The target was large ribosomal subunit protein uL1 from Leptospira borgpetersenii serovar Hardjo-bovis: MQRGKKYKALKEKVDSTKFFNIDQAVELAKSTSYTKFDGTVEIATKVDYKSLQNIRGTISLPHGNGKKVRVLVFCKGDKQNDAKAAGAEFVGDMDLIEKVAGGWTDFDACVATPDMMKDVGKLGPILGRKGLMPKPKAGTVTTDVAKAVNELKSGRVEYRPDKGGVVHLGVGKVSFDNAKLVENIRTVVQTLMRDKPSDAKGDYLKTFSVSPTMGVGVKVDVKELVNTSI

The starting design was an 81-residue minibinder: SRRERRVRRILVRIFRRLSRRFLREVRRNGLDDEEQRRRWRFYWDQFWREYRRNGFGERDYQVALQVADELWDRMIEELDQ

Backbone model:
């Protein structure tokens, strides 16, 4: 991502040597957002552990991350009402199957009842290539469509460190209340510390920063953040 | 169960055979995306015909969905090679 003149001007206003508490960091990071769109607030935290490939998991953000998940449900009869009530954007039967068969895939996740799978399977190449195929093991082939829709719309995110040991996560949008962003961030810290391998030595989280998309990163006092989150 | 394991073995064999035929047809004939969709519908329908021909019924259906789930991603990956 190219960093231009606006970024450099904002960076000069942020004291790069100072560490902030999380409330201050969130507020300052949001103030450096200059995009016209509602950008993502991201965190980055360096994990100190010998086997980075073993560090992975999921985090349930209490306020979600602001990413909208448009859910399609293939189901019959009264289950269509259940799916709609749970918030599914597209609900249908054979008419929806044929719409998707024609190439329309403007949705992000897909649920199907088992009795629809003979027809849904005909969409294999379309859905399979986009990673949208309902799967029994993932809970997206189910008779309980409301539960599946709710789980897909939850704020669950996966994490894994990069090659440098840094975990990057979107924790909300710039438009979120600061309190919601802080609570999401504290949940990230709580989950990372809970998932810490028992043989990890020293301080597990080395650095922590908050930034808006294309904005200036704000350093956080990691020790204070961990102590007040756990 | 012994029945569930037997049903599973048969369905895995059927799915693998049909997916190999599908993939071979795609490669040999250079099928475009629309043709692939039509031909896959044919092989998927054939999977269910063989399911019925083996005497499998409603109680075996969940095993069939699990078999498809396990083999699906590999078939799609090969389709794009």
């Amino acid at each position: 991502m190219q960093r231009g003149k606006k970024y450099k001007a904002l960076k000069e206003k942020v004291d790069s040597t100072k560490f902030f508490n999380i409330d201050q960091a969130v507020e300052l990071a949001k103030s450096t957002s200059y995009t016209k769109f509602d950008g993502t607030v991201e965190i980055a935290t360096k994990v100190d552990y010998k086997s980075l490939q073993n560090i992975r998991g999921t985090i349930s953000l209490p306020h979600g991350n602001g990413k909208k998940v448009r859910v399609l449900v293939f189901c019959k009869g009264d289950k269509q009402n259940d799916a709609k009530a749970a918030g599914a954007e597209f609900v249908g039967d054979m008419d929806l199957i044929e719409k998707v068969a024609g190439g329309w895939t403007d949705f992000d996740a897909c649920v199907a009842t088992p009795d629809m799978m003979k027809d849904v399977g005909k969409l294999g190449p379309i859905l399979g290539r986009k990673g949208l195929m309902p799967k029994p093991k993932a809970g997206t082939v189910t008779t309980d469509v409301a539960k599946a829709v709710n789980e897909l719309k939850s704020g669950r995110v996966e994490y894994r460190p990069d090659k440098g040991g840094v975990v990057h996560l979107g924790v909300g949008k710039v438009s979120f209340d600061n309190a919601k962003l802080v609570e999401n961030i504290r949940t990230v810290v709580q989950t990372l510390m809970r998932d810490k391998p028992s043989d990890a030595k020293g301080d597990y989280l080395k650095t922590f920063s908050v930034s808006p998309t294309m904005g200036v990163g704000v350093k956080v006092d990691v020790k204070e953040l961990v102590n007040t989150s756990i | 169960s012994r029945r569930e394991r037997r049903v599973r073995r048969i369905l895995v064999r059927i799915f693998r055979r049909l997916s190999r035929r599908f993939l071979r047809e795609v490669r040999r004939n250079g099928l475009d995306d629309e043709e692939q969709r039509r031909r896959w519908r044919f092989y998927w329908d054939q999977f269910w015909r063989e399911y019925r021909r083996n005497g499998f019924g409603e109680r075996d259906y969940q095993v069939a969905l699990q078999v498809a789930d396990e083999l699906w991603d590999r078939m799609i990956e090969e389709l794009d090679q």

The binder's second and third helices lay across a mostly helical patch of the target. At its centre were Gly121, Gly124 and Pro125, with the glycines leaving the backbone exposed, and around them stood the positively charged Lys118, Lys122, Arg129 and Lys135. All structures and binding effects described here were predicted by computer rather than measured in a laboratory.

The first candidate, W44Q, replaced a second-helix tryptophan that rested against the target's Gly121 and Lys122 and hydrogen-bonded to the Lys118 backbone. By the model, it was far less likely to bind than the starting design, which was retained. The binder could no longer be placed reliably. Glutamine can donate a hydrogen bond too, so the loss probably lay in the broad aromatic face.

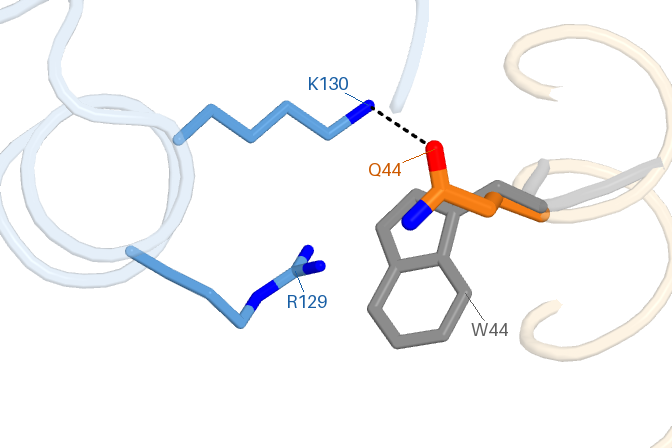
W44Q near target Arg129 and Lys130, with the old binder overlaid on the new pose, the old side chain gray, the new one orange and target residues blue. Dashes in these pictures mark polar contacts in a single prediction; the text counts only contacts that most of the models share.

W44E+E70D+W72M changed the same tryptophan and two third-helix residues: Glu70, which grazed the target's Lys137, and Trp72, which covered its Gly121, Gly124 and Met133. Predicted binding was again far less likely than for the start. With no dependable pose, the edits could not be separated, although removing the ring at position 44 was a plausible contributor.

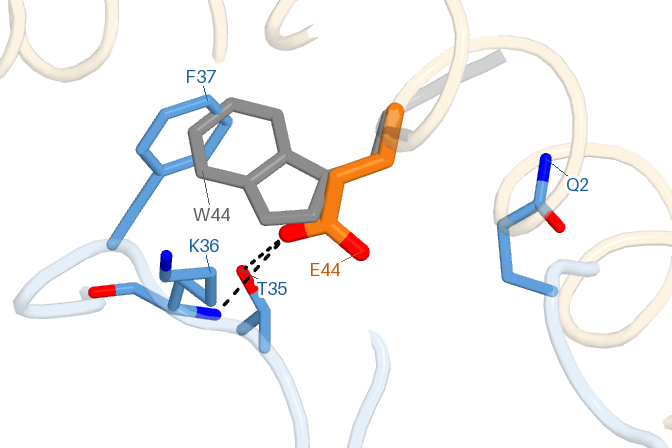
W44E with target Gln2, Thr35, Lys36 and Phe37, the old binder overlaid on the new pose.

In W44Q+D69F+I76T, the glutamine edit was joined by changes to Asp69, which touched the target's Lys135 and Pro136, and Ile76, which touched its Gly128 and Arg129. The model rated this far less likely to bind than the start, and its placement was uncertain. W44Q alone had already caused a large drop, so little could be learned about the other two edits.

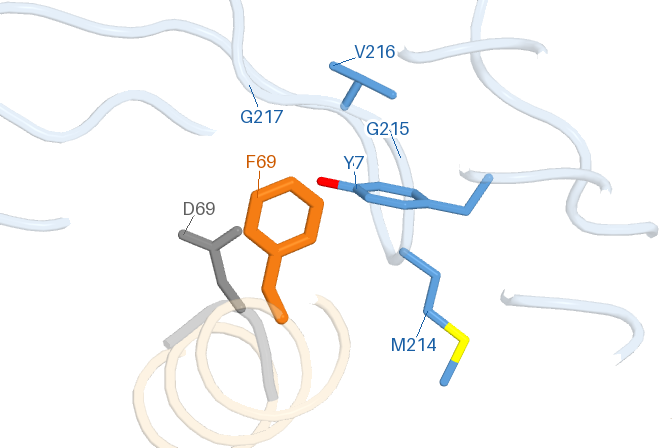
D69F with target Tyr7, Met214, Gly215, Val216 and Gly217, the old binder overlaid on the new pose.

E34R reversed the charge of a second-helix residue that had no lasting contact with the target. This candidate was more likely to bind, by the model, and became the best design so far. Arg34 found no regular partner either, though the binder's Asp69 gained a salt bridge to the target's Lys135. The local contacts did not explain the gain, which may have been indirect.

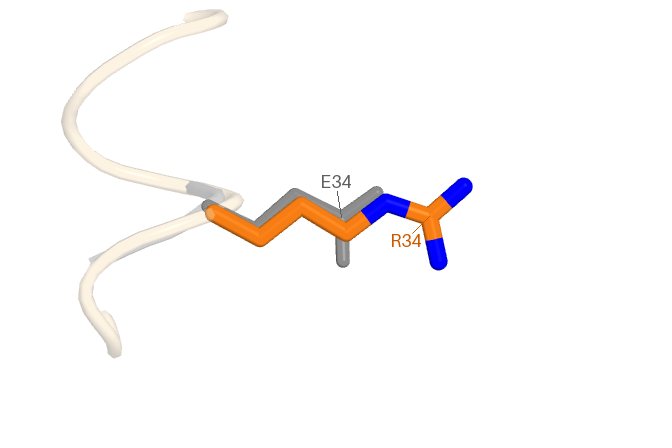
E34R, with no target residue near enough to be drawn.

Next, R41G removed a second-helix arginine that formed a salt bridge with the target's Glu98 and lay against its Lys122, close to that positive charge. The predicted likelihood of binding rose, and the edit was kept. Gly41 only brushed Lys122, but the binder's Asp45 now formed a salt bridge with that lysine. Trading repulsion for attraction there probably outweighed losing the Glu98 pairing.

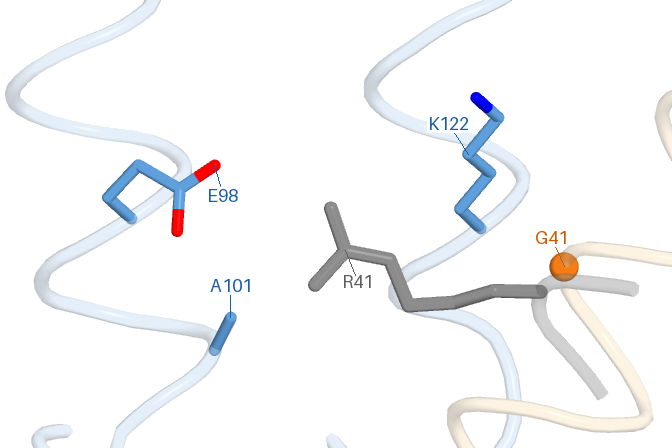
R41G beside target Glu98, Ala101 and Lys122.

R37V+G41A+W44F changed that glycine and two neighbours along the helix. Arg37 had touched the target's Ile126 and hydrogen-bonded to its Ala101 backbone. Trp44 by now bonded to the backbone of target Met117 and Lys118 while covering Lys118, Gly121 and Lys122. The model found this candidate slightly more likely to bind than the best design so far, and all three edits were carried forward.

Val37 met Ala101 and Ile126, Ala41 leaned on Lys122, and Phe44 covered the same residues as the tryptophan. No single edit could take the credit, but the hydrogen bonds at position 44 appeared dispensable when an aromatic ring remained.

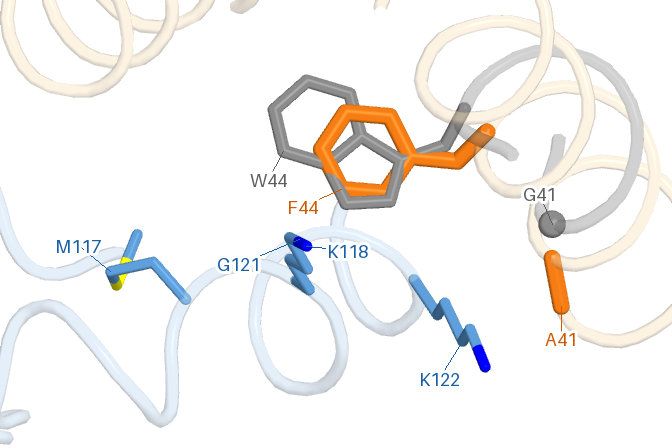
W44F and G41A with target Met117, Lys118, Gly121 and Lys122.

V37W+D69Y+I76Y introduced three large rings. Val37 had contacted the target's Ala101 and Ile126, Ile76 its Gly128 and Arg129, and Asp69 its Pro136 and Lys135, the latter with a salt bridge. Binding became far less likely in the model, and the candidate was set aside.

Trp37 and Tyr76 gained backbone hydrogen bonds to target Ala101 and Gly124, respectively. However, Tyr69 gave up Lys135 while reaching Val141, Tyr76 left Arg129, and the binder's Tyr61 and Leu65 lost packing against target Pro114 and Met117. The added bulk may have shifted the third helix, a cost that new hydrogen bonds need not repay.

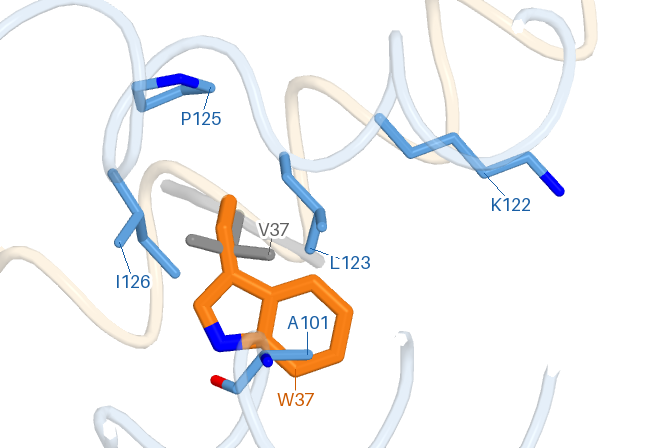
V37W among target Ala101, Lys122, Leu123, Pro125 and Ile126.

S19A+R53E+D69E altered two residues with no persistent target contact and lengthened the aspartate paired with the target's Lys135. By the model, it was about as likely to bind as the best design so far, which stayed in place. Glu69 touched target Lys135, Pro136 and Lys137 without forming the salt bridge. Contacts elsewhere were both gained and lost, and may have cancelled out.

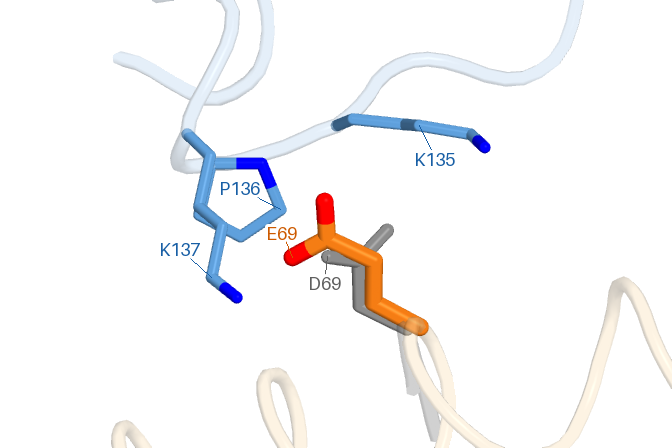
D69E next to target Lys135, Pro136 and Lys137.

In N29Y+R59E+W72M, the first two edits lay outside the regular contacts, while Trp72 had been resting on the target's Met117, Gly121 and Met133. The candidate came out slightly more likely to bind in the model and became the best design so far. Met72 kept only Gly121, while the binder's Gln36 reached target Pro125 and its Ile76 reached Gly124; Asp69 lost some packing against Lys135. A slimmer residue may have let the helices settle, though the other edits could also have contributed. That methionine was tolerated here pointed further toward W44E as the trouble in the second candidate.

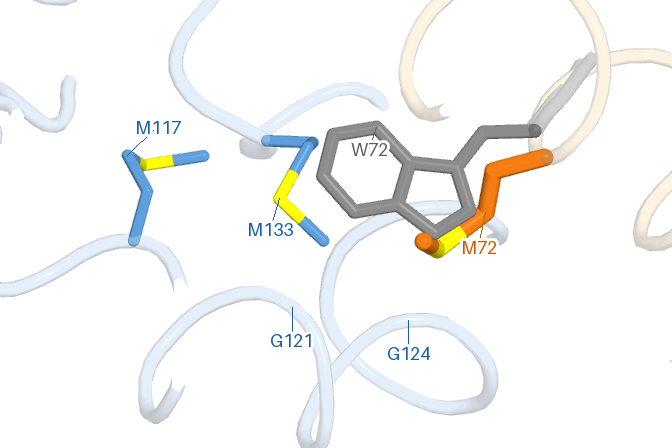
W72M with target Met117, Gly121, Gly124 and Met133.

Q36M+W48E+D73Y changed three partners of the target's positive residues. Gln36 had hydrogen-bonded to Arg129 and touched Pro125, Trp48 had lain along Lys118, and Asp73 had formed a salt bridge with Lys135. The model judged the result less likely to bind, so it was dropped. Met36 only skimmed its neighbours, Glu48 still touched Lys118, and Tyr73 met target Arg160 instead of Lys135. The lost polar pairings and ring probably cost more than a new bridge from binder Glu70 to target Lys137 returned.

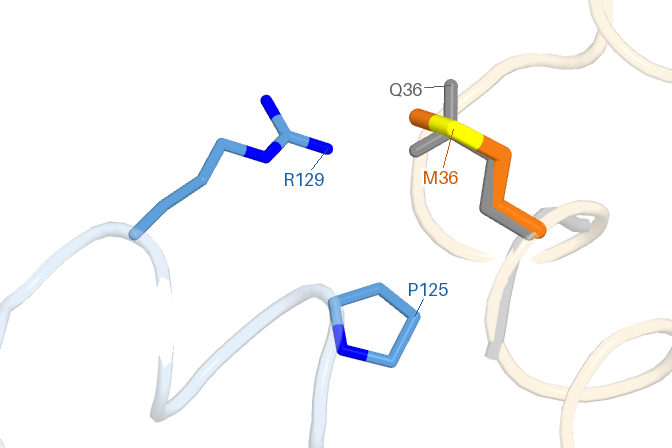
Q36M beside target Pro125 and Arg129.

R34L+A68I+D80E replaced Arg34, which by now touched the target's Gly102; Ala68, which had no consistent partner; and Asp80, which formed a salt bridge with target Arg129. The predicted chance of binding hardly moved, and the edits were not kept. Leu34 preserved the Gly102 contact, Ile68 stayed unengaged, and Glu80 touched Arg129 without the bridge. That Gly102 contact evidently needed no charge.

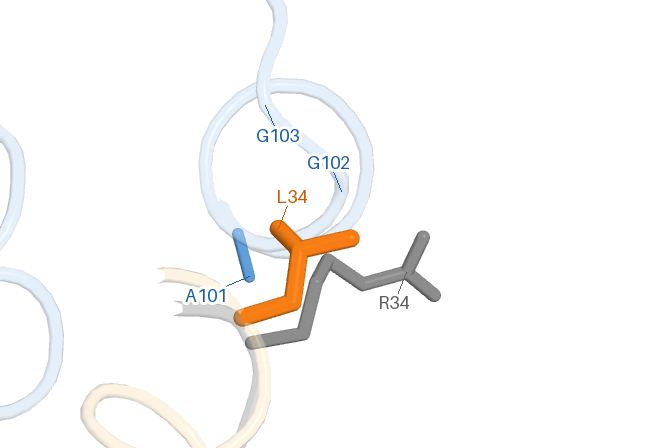
R34L near target Ala101, Gly102 and Gly103.

R34E put the original glutamate in place of the arginine touching target Gly102. The model saw about the same likelihood of binding, and Arg34 stayed. Glu34 made no lasting contact, so the touch on Gly102 seemed to matter little. The opposite edit had helped earlier, suggesting that an edit's value can depend on the surrounding sequence.

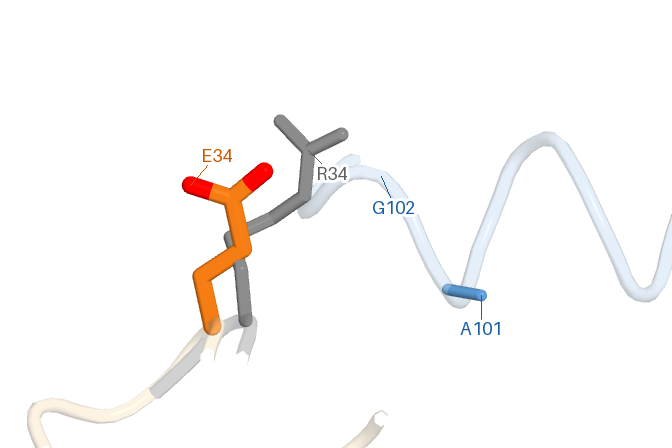
R34E near target Ala101 and Gly102.

D80E, on its own, lengthened the acid paired with the target's Arg129. Modelled binding was essentially as likely as before, and Asp80 was retained. Glu80 again lay against Arg129 without a salt bridge. That arginine had other binder partners, including Asp33 and Gln36, which may have cushioned the change.

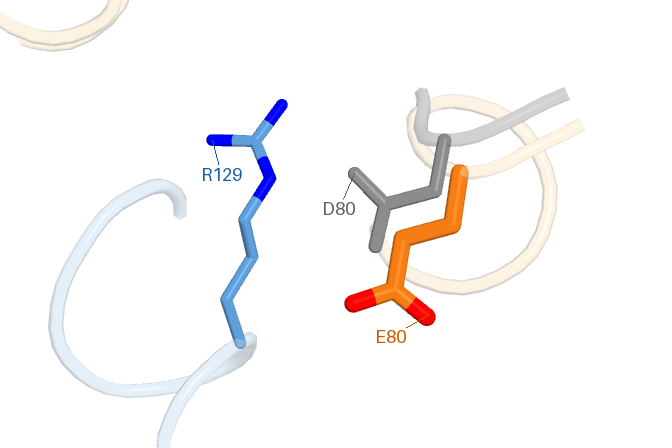
D80E beside target Arg129.

M72L exchanged the methionine on the target's Gly121 for a branched side chain of similar size. This candidate was about equally likely to bind, by the model, and was not adopted. Leu72 touched target Gly124 and Met133 instead, suggesting that this surface accepted several hydrophobic shapes.

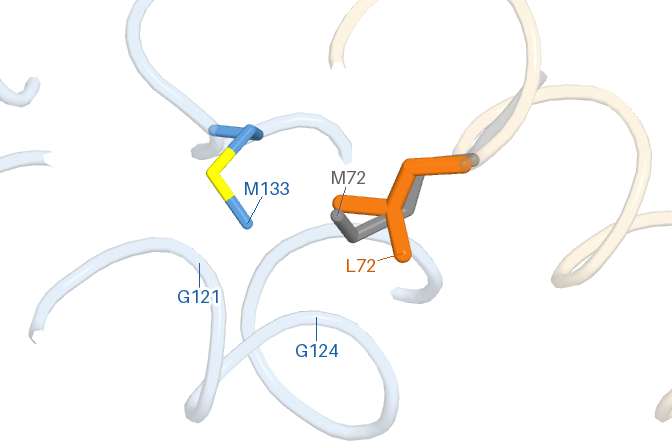
M72L with target Gly121, Gly124 and Met133.

W48E alone put an acid where tryptophan had lain along the target's Lys118. The model made binding slightly less likely, so Trp48 remained. Glu48 touched the lysine but formed no salt bridge, and the binder's Tyr61 lost its contact there. Much of a lysine side chain is hydrocarbon, which a ring probably covered better. The small drop suggested that W48E explained only part of the decline with Q36M+W48E+D73Y.

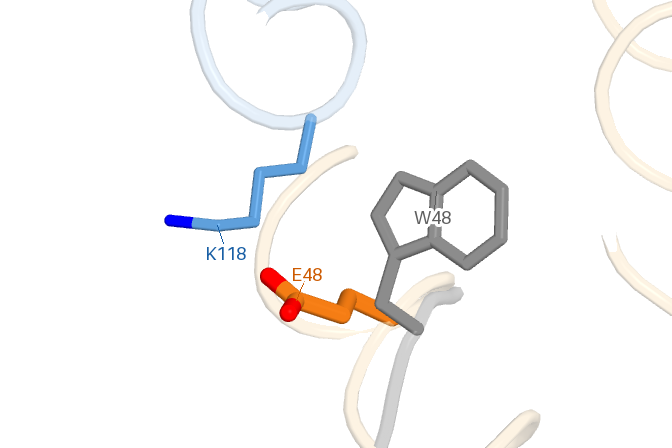
W48E beside target Lys118.

The best design overall carried N29Y+E34R+R37V+R41A+W44F+R59E+W72M and was, by the model, far more likely to bind than the start: SRRERRVRRILVRIFRRLSRRFLREVRRYGLDDREQVRRWAFYFDQFWREYRRNGFGEEDYQVALQVADELMDRMIEELDQ

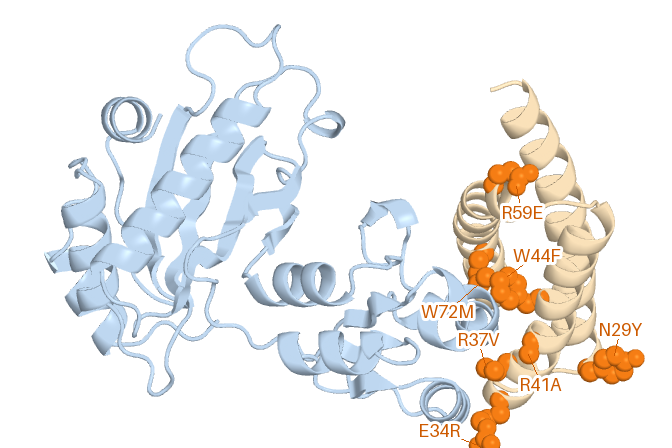
The final complex, with the target pale blue, the binder pale orange and side chains that differ from the start shown as orange spheres.

In this confidently modelled interface, the binder's Trp40 and Phe44 covered the target around Gly121 and Lys122, while Trp48, Tyr61 and Leu65 covered the stretch from Pro114 to Lys118. Binder Asp33, Gln36 and Asp80 engaged target Arg129, Asp45 paired with Lys122, and Asp69 and Asp73 paired with Lys135. Several of these, including Trp40, were never edited, so their importance rested on contacts alone.

The predictions favored an aromatic ring at binder position 44 and, more mildly, tryptophan over glutamate at 48. They favored a small, uncharged residue at 41 and acids facing the target's positive rim, and accepted valine at 37, several hydrophobic residues at 72 and varied chemistry at 34. They argued against glutamine or glutamate at 44, arginine at 41, large rings at 37, 69 and 76 together, and replacing Gln36, Trp48 and Asp73 at once.